The target is a DUF1659 domain-containing protein from Bacillales, with the sequence: MASAVLVESKIRLVFDKGTDGEGKPVTGGKTINNVKKDATPENLIVAAQAIASLQIHPLVDVERNDKQLLSN

The starting design is a 78-residue minibinder: DDKFDEYMSTALAAYRREAKARGLPPSAVTMYAVSEYLRNVLRAPDSPLFRRLFPDITPEERAKLLAAADALLKIVEQ

In silico complex, binder last:
Amino acid sequence: MASAVLVESKIRLVFDKGTDGEGKPVTGGKTINNVKKDATPENLIVAAQAIASLQIHPLVDVERNDKQLLSN
Amino acid sequence: DDKFDEYMSTALAAYRREAKARGLPPSAVTMYAVSEYLRNVLRAPDSPLFRRLFPDITPEERAKLLAAADALLKIVEQ
């Protein structure tokens, strides 16, 4: 039976930067690397909000990206 | 917007140097710097810098942000 081991976690903060000259939504991102693997969604959102407090663009999403190593 | 991001990077520079001097890994340097900057600004609510950055903040929101600043180092590997 195969297993998966979480080996890397990072988050991406997504900011609303308004619209371009054609009315399309524009977003910006900031990535925080090397996030603790056991960090809870609650703590990640709280931390993202702290970072966002120093930005002029509204924070609209926080994405978590995990890398897993598959093995036997 | 780019000018604002550049200003924030400059404002954090001394704290980033402090983090490096403490031996923090690169992944924690920015989180330490943001945490220290926020804590120092929020602890001085009568300062011009606080009023510039947080003109409409309530005492409850200020307390939540102080707790959030502490969370920054807790989410990254050290």

The site centers on a largely nonpolar helical stretch of the target, N43 to L54, flanked by strand residue I32 and loop residues N34, K36, K37, Q55 and I56. Binder helix 4 lays L65, A68, L72 and I75 along this stretch, while binder F4, M8, Y37 and L38 gather around target L54. Binder I75 and E77 form backbone hydrogen bonds with target K36 and N34, respectively. All structures and binding effects here are computed predictions, not measurements. Every edit is to the binder.

Consider A68->W: predicted affinity rises relative to the starting design, and the edit is carried forward. Alanine touches target V46 and A50, whereas tryptophan meets A50 and I51, plausibly covering more nonpolar surface. The pose shifts, with binder K3 and F4 gaining backbone hydrogen bonds to target L54, binder K64 reaching target S53, and binder M8 leaving target L54.

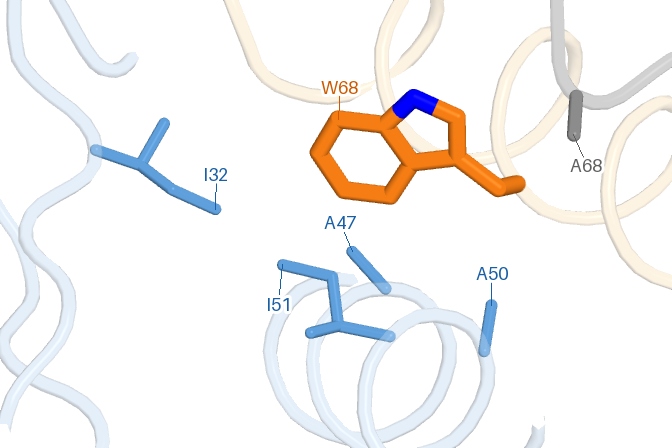
A68->W near target A50 and I51, with the old binder laid onto the new pose, the old side chain gray, the new one orange and target residues blue. These views use one predicted model apiece and draw its polar contacts as dashes; only those that persist from model to model count as bonds in the text.

The predicted verdict on D2->N is reduced binding. The aspartate, in the binder's N-terminal loop, forms a salt bridge with target K30, whereas neutral asparagine hydrogen-bonds to target Q55. In this background, the charge pair may be worth more than its replacement.

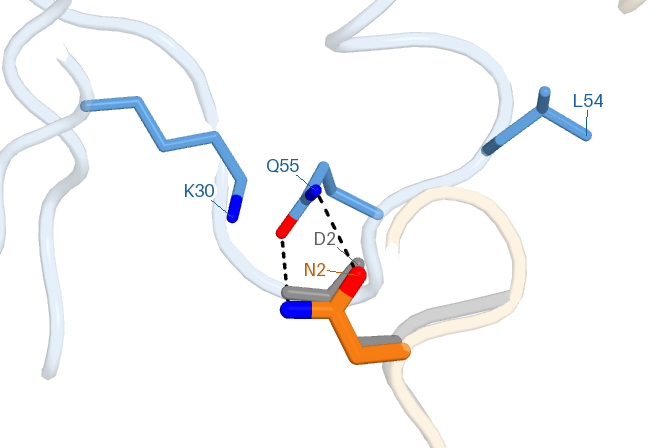
D2->N with target K30, L54 and Q55.

The I75->L change seems to hurt modelled binding greatly. On helix 4, isoleucine nestles among target I32, A39, N43, L44 and A47, but with leucine the binder cannot be placed reliably. The two side chains match in size, suggesting that this pocket is sensitive to shape.

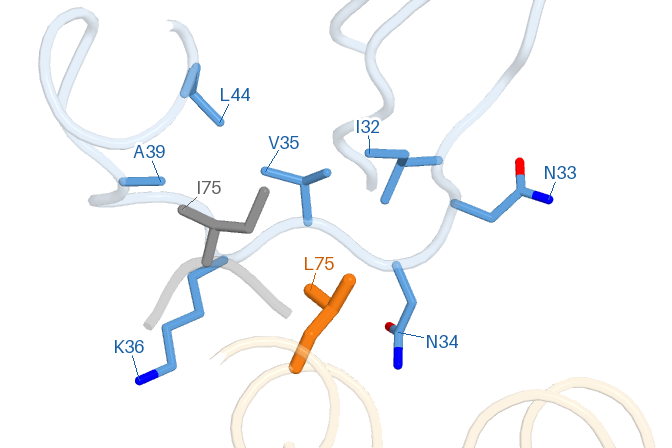
I75->L laid onto the earlier design's pose, near target I32, K36, A39 and L44.

In terms of predicted binding, K3->F + A71->F is a large step backward from the best design so far. Position 3, on helix 1, loses its packing and backbone hydrogen bond with target L54. Position 71, on helix 4, moves from target V46 and A47 to A50 and I51 as the pose shifts. A bulky ring there may displace the helix, although either edit could be responsible.

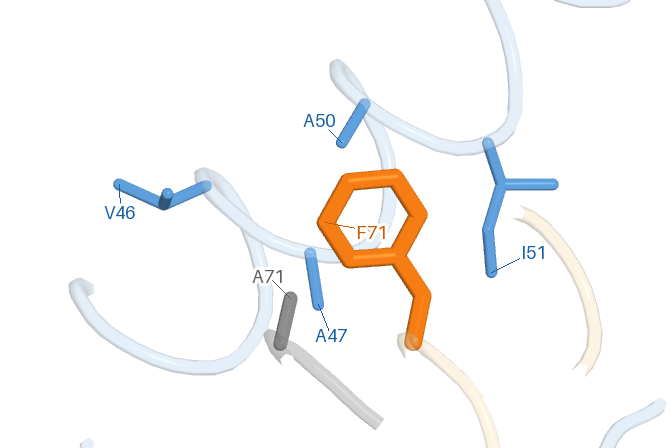
A71->F with target V46, A47, A50 and I51.

Versus the best design so far, the F4->L variant is expected to be a much weaker binder. Leucine keeps this helix 1 position against target I51 and L54 but no longer reaches target K30. Binder positions 3 and 4 both lose their backbone hydrogen bonds to target L54, so the aromatic ring may help seat the start of the helix.

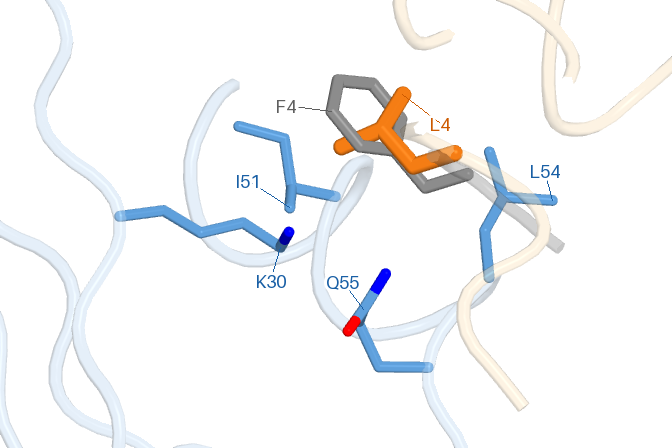
F4->L with target K30, I51, L54 and Q55.

Consider F4->L + M31->E: computed affinity falls relative to the best design so far. Here leucine reaches target K30, I51 and L54 but still lacks the backbone hydrogen bond. On helix 2, methionine grazes target I32, and glutamate only brushes target N33 and N34. The loss is milder than with F4->L alone, for reasons these faint contacts leave unclear.

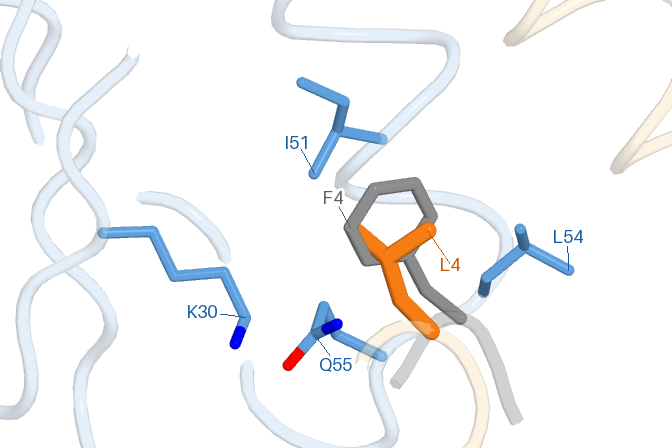
F4->L in the paired variant, with target K30, I51, L54 and Q55.

The computed verdict on Y37->F + W68->A is sharply reduced binding. The variant removes the tryptophan from target A50 and I51, along with a helix 2 hydroxyl that has no consistent target partner, and no dependable pose emerges. Losing the large ring may contribute, but the starting design also has alanine there, so Y37->F cannot be assumed harmless.

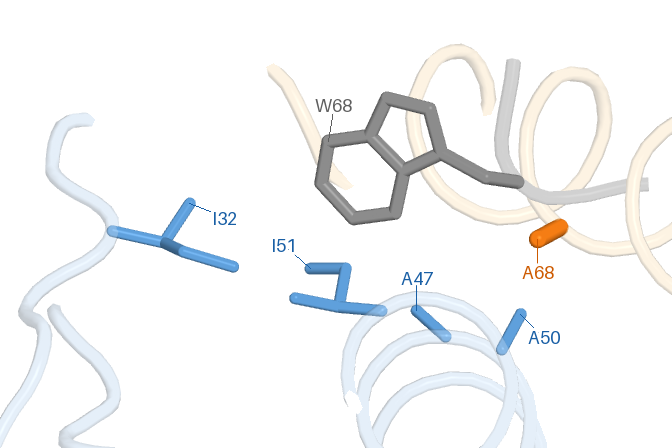
W68->A with target I32, A47, A50 and I51.

The V76->E change seems to do considerable harm to predicted binding. Valine, in the binder's C-terminal loop, rests against target N34, whereas glutamate merely skims target N34, V35 and K36. The backbone hydrogen bonds from helix 1 to target L54 also disappear. A compact, uncharged side chain may position this loop better.

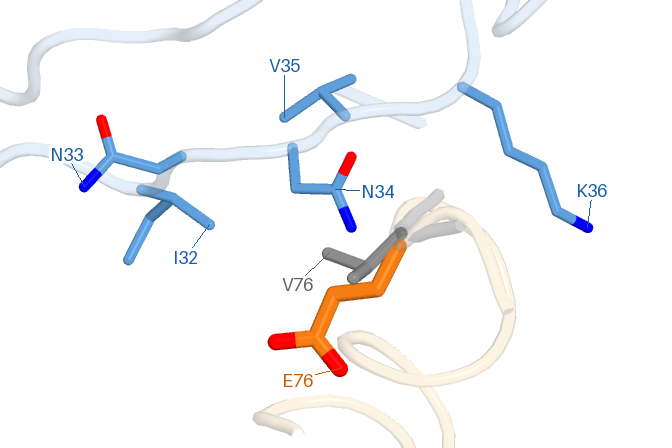
V76->E with target N34, V35 and K36.

For modelled binding, K3->H + K74->L is a step back from the best design so far. Histidine keeps only a glancing contact with target L54, giving up the backbone hydrogen bond. On helix 4, leucine replaces a faint contact with target K36 by a hydrogen bond from its backbone, and leans on target N43. The losses around target L54 may outweigh these gains, though the edits are not separated.

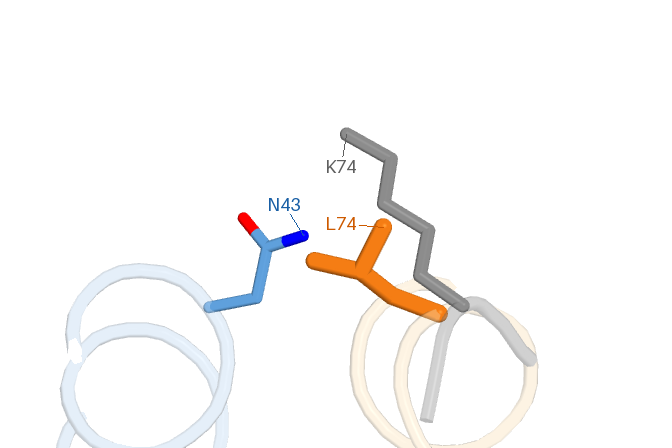
K74->L beside target N43.

Against the best design so far, the I75->Y variant is predicted to bind far more weakly. Isoleucine's seat among target I32, A39, N43, L44 and A47 gives way to an uncertain placement of the whole binder. A large ring with a polar tip probably fits this pocket poorly.

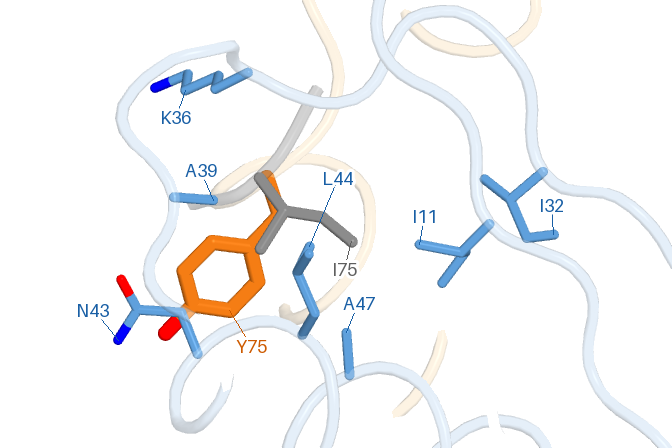
I75->Y with target I11, I32, A39, L44 and A47.

Consider E61->I + K64->Q: predicted affinity drops far below that of the best design so far. Before these helix 4 edits, glutamate grazes target L54, while lysine lies against target S53 and L54 and hydrogen-bonds to the S53 backbone. The variant has no reliable pose. Loss of the lysine contacts is a plausible cause, but either edit could contribute.

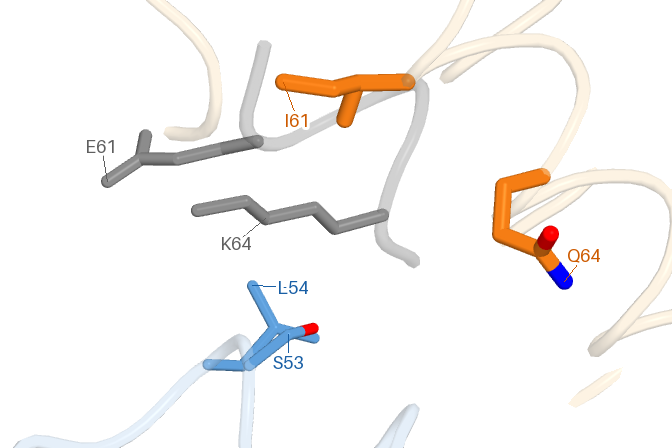
E61->I + K64->Q laid onto the earlier design's pose, near target S53 and L54.

The modelled verdict on I75->M is greatly reduced binding. Methionine keeps the backbone hydrogen bond to target K36 and reaches target I11 and V35, but leaves target A39 and N43. Binder F4 also comes away from target K30 and I51. Together with the leucine and tyrosine results, this suggests a preference for isoleucine's compact, beta-branched shape.

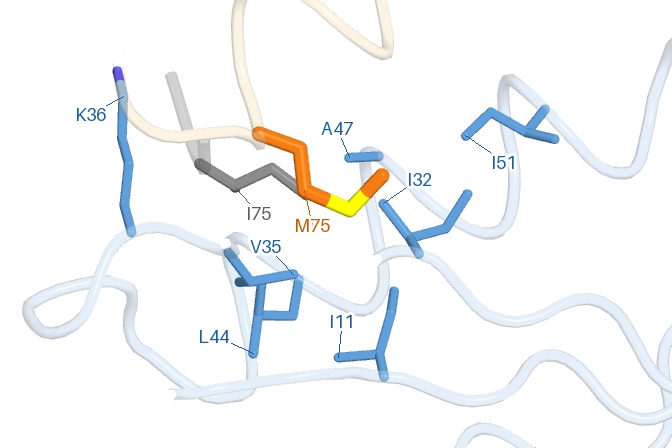
I75->M with target I11, I32, V35, L44 and A47.

The E61->D + A67->V change seems to help predicted binding greatly, and both helix 4 edits are carried forward alongside W68. The shorter aspartate settles against target L54, which glutamate only brushes. Valine, like alanine, scarcely meets target A50. Elsewhere, binder D1 gains packing and a backbone hydrogen bond with target I56, and binder Y7 reaches target L54. Better seating of the N-terminus may explain the gain, but neither edit can be credited alone.

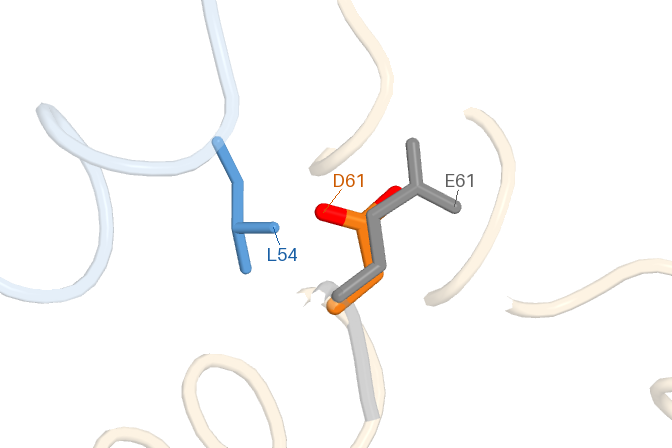
E61->D beside target L54.

In terms of computed binding, Y7->W + L65->F + E77->T falls behind the best design so far. The enlarged side chains on helices 1 and 4 still meet only target L54. In the C-terminal loop, threonine keeps hydrogen bonds to target N34 and packing against target K36, but stops packing against N34. Binder I75 also loses target A47. The individual effects remain unresolved.

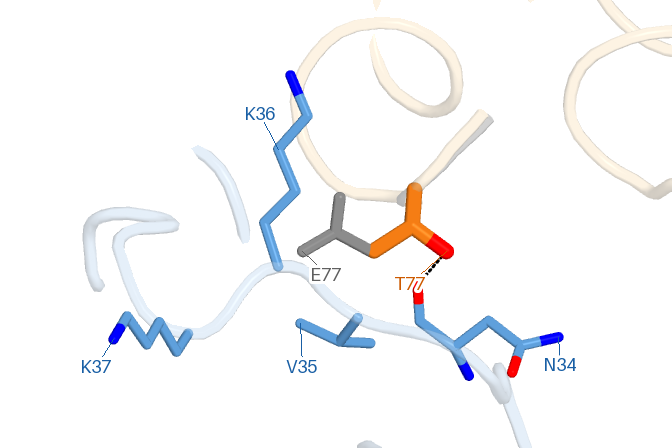
E77->T with target N34, V35, K36 and K37.

Versus the best design so far, the D1->Q + D61->E + W68->A variant is expected to be much the weaker binder. Position 1 loses its packing and backbone hydrogen bond with target I56, and position 61 leaves target L54. Alanine touches target V46 and A50, where tryptophan spans target I32, A47, A50 and I51. The pose shifts and binder D2 and K3 lose interactions too, suggesting that release of the N-terminus is part of the cost.

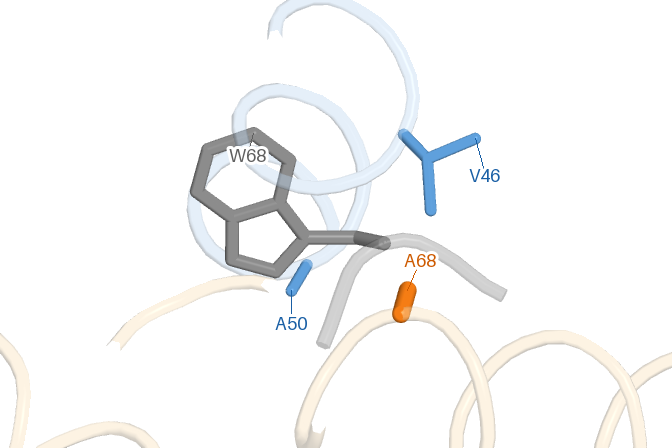
W68->A near target V46 and A50, with the old binder laid onto the new pose.

Consider I75->E + V76->Q: modelled affinity is far lower than for the best design so far. The edits replace the isoleucine beside target L44 and A47 and the valine against target N34, and no trustworthy pose results. Burying a charge in the mostly nonpolar pocket is probably costly, although the glutamine may also contribute.

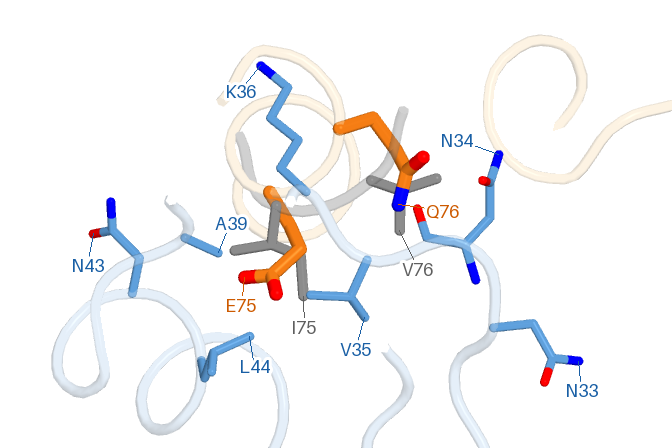
I75->E + V76->Q laid onto the earlier design's pose, near target N34, K36, A39 and L44.

The predicted verdict on D2->N + D61->E + W68->A is improved binding, and all three edits are carried forward. Asparagine gives up the salt bridge to target K30 but stays against target Q55. Glutamate holds on to target L54, alanine touches only target A50, and binder K3 gains packing against target L54. These contacts do not readily explain the gain. D2->N alone is unfavorable in an earlier background, and the same two reversions fare poorly beside D1->Q, so the effects appear to depend on context.

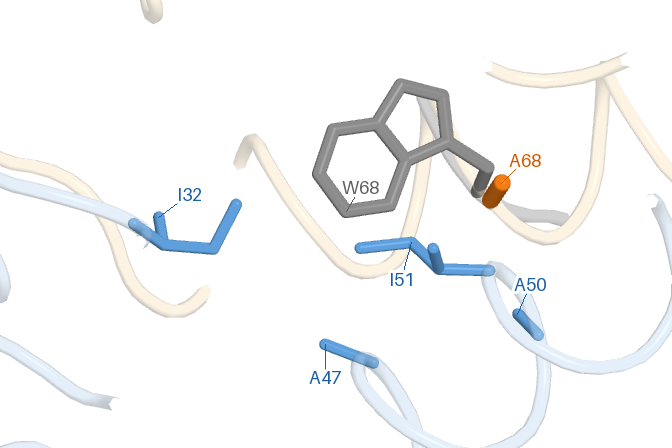
W68->A with target I32, A47, A50 and I51.

The K64->Q change seems to damage computed binding severely. Lysine lies across target S53 and L54, whereas glutamine retains only L54. Binder N2 also leaves target Q55, and binder K3 loses its hold on target L54. Lysine's length or charge may steady this end of the interface, consistent with the result for E61->I + K64->Q.

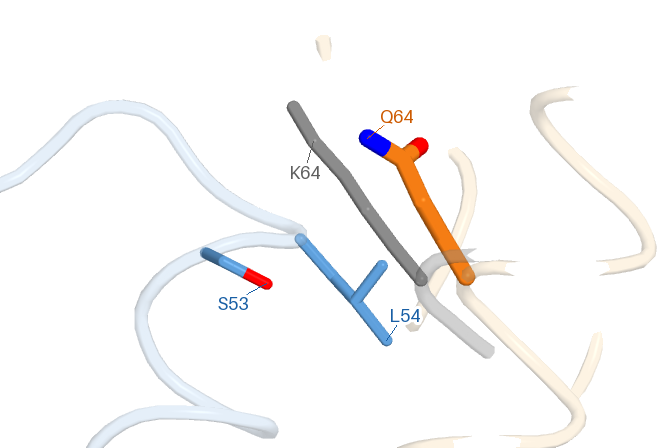
K64->Q with target S53 and L54.

Compared with the best design so far, the K74->E variant is predicted to be a far weaker binder. Lysine only grazes target K36 and N43, and glutamate gains a hydrogen bond from its backbone to that K36. However, the pose shifts, and binder N2, K3 and E61 lose interactions around target L54 and Q55. The charge reversal may favor an alignment that sacrifices the other end of the site.

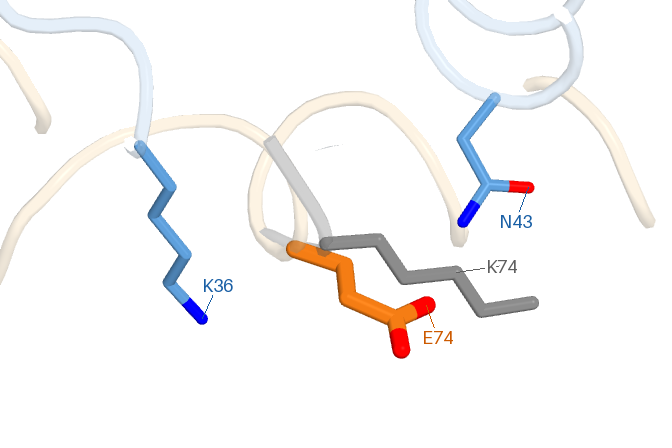
K74->E with target K36 and N43.

The best design overall comes from the D2->N + D61->E + W68->A variant: DNKFDEYMSTALAAYRREAKARGLPPSAVTMYAVSEYLRNVLRAPDSPLFRRLFPDITPEERAKLLVAADALLKIVEQ

With positions 61 and 68 back at their original residues, it differs from the start only by D2->N + A67->V. It is predicted to bind far better than the starting design, and its interface is modelled with confidence.

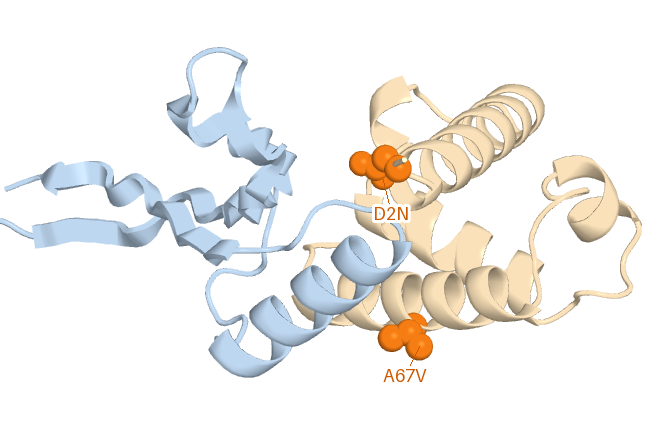
The final complex, with the target pale blue, the binder pale orange and the side chains of D2->N + A67->V as orange spheres.

The predictions favor a binder held at both ends of the target helix. At one end, binder I75 fills the pocket formed by target A39, N43, L44 and A47, with valine preferred next to it at 76. The backbones of binder I75 and E77 pair with target K36 and N34. At the other end, aromatic binder F4 covers target K30, I51 and L54, and binder K64 spans target S53 and L54, supported by binder E61 and L65. Backbone hydrogen bonds join binder D1 to target I56 and binder K3 and F4 to target L54, while acidic binder D5 pairs with target K30. Between the ends, small binder residues A68 and A71 suffice against target V46, A47 and A50, and the value of tryptophan at 68 appears to depend on background.

The predictions disfavor leucine, methionine or tyrosine at binder position 75, leucine at 4, glutamine at 64, and glutamate at 74 or 76. More broadly, they argue against edits that gain a local contact while loosening the backbone pairing with target L54.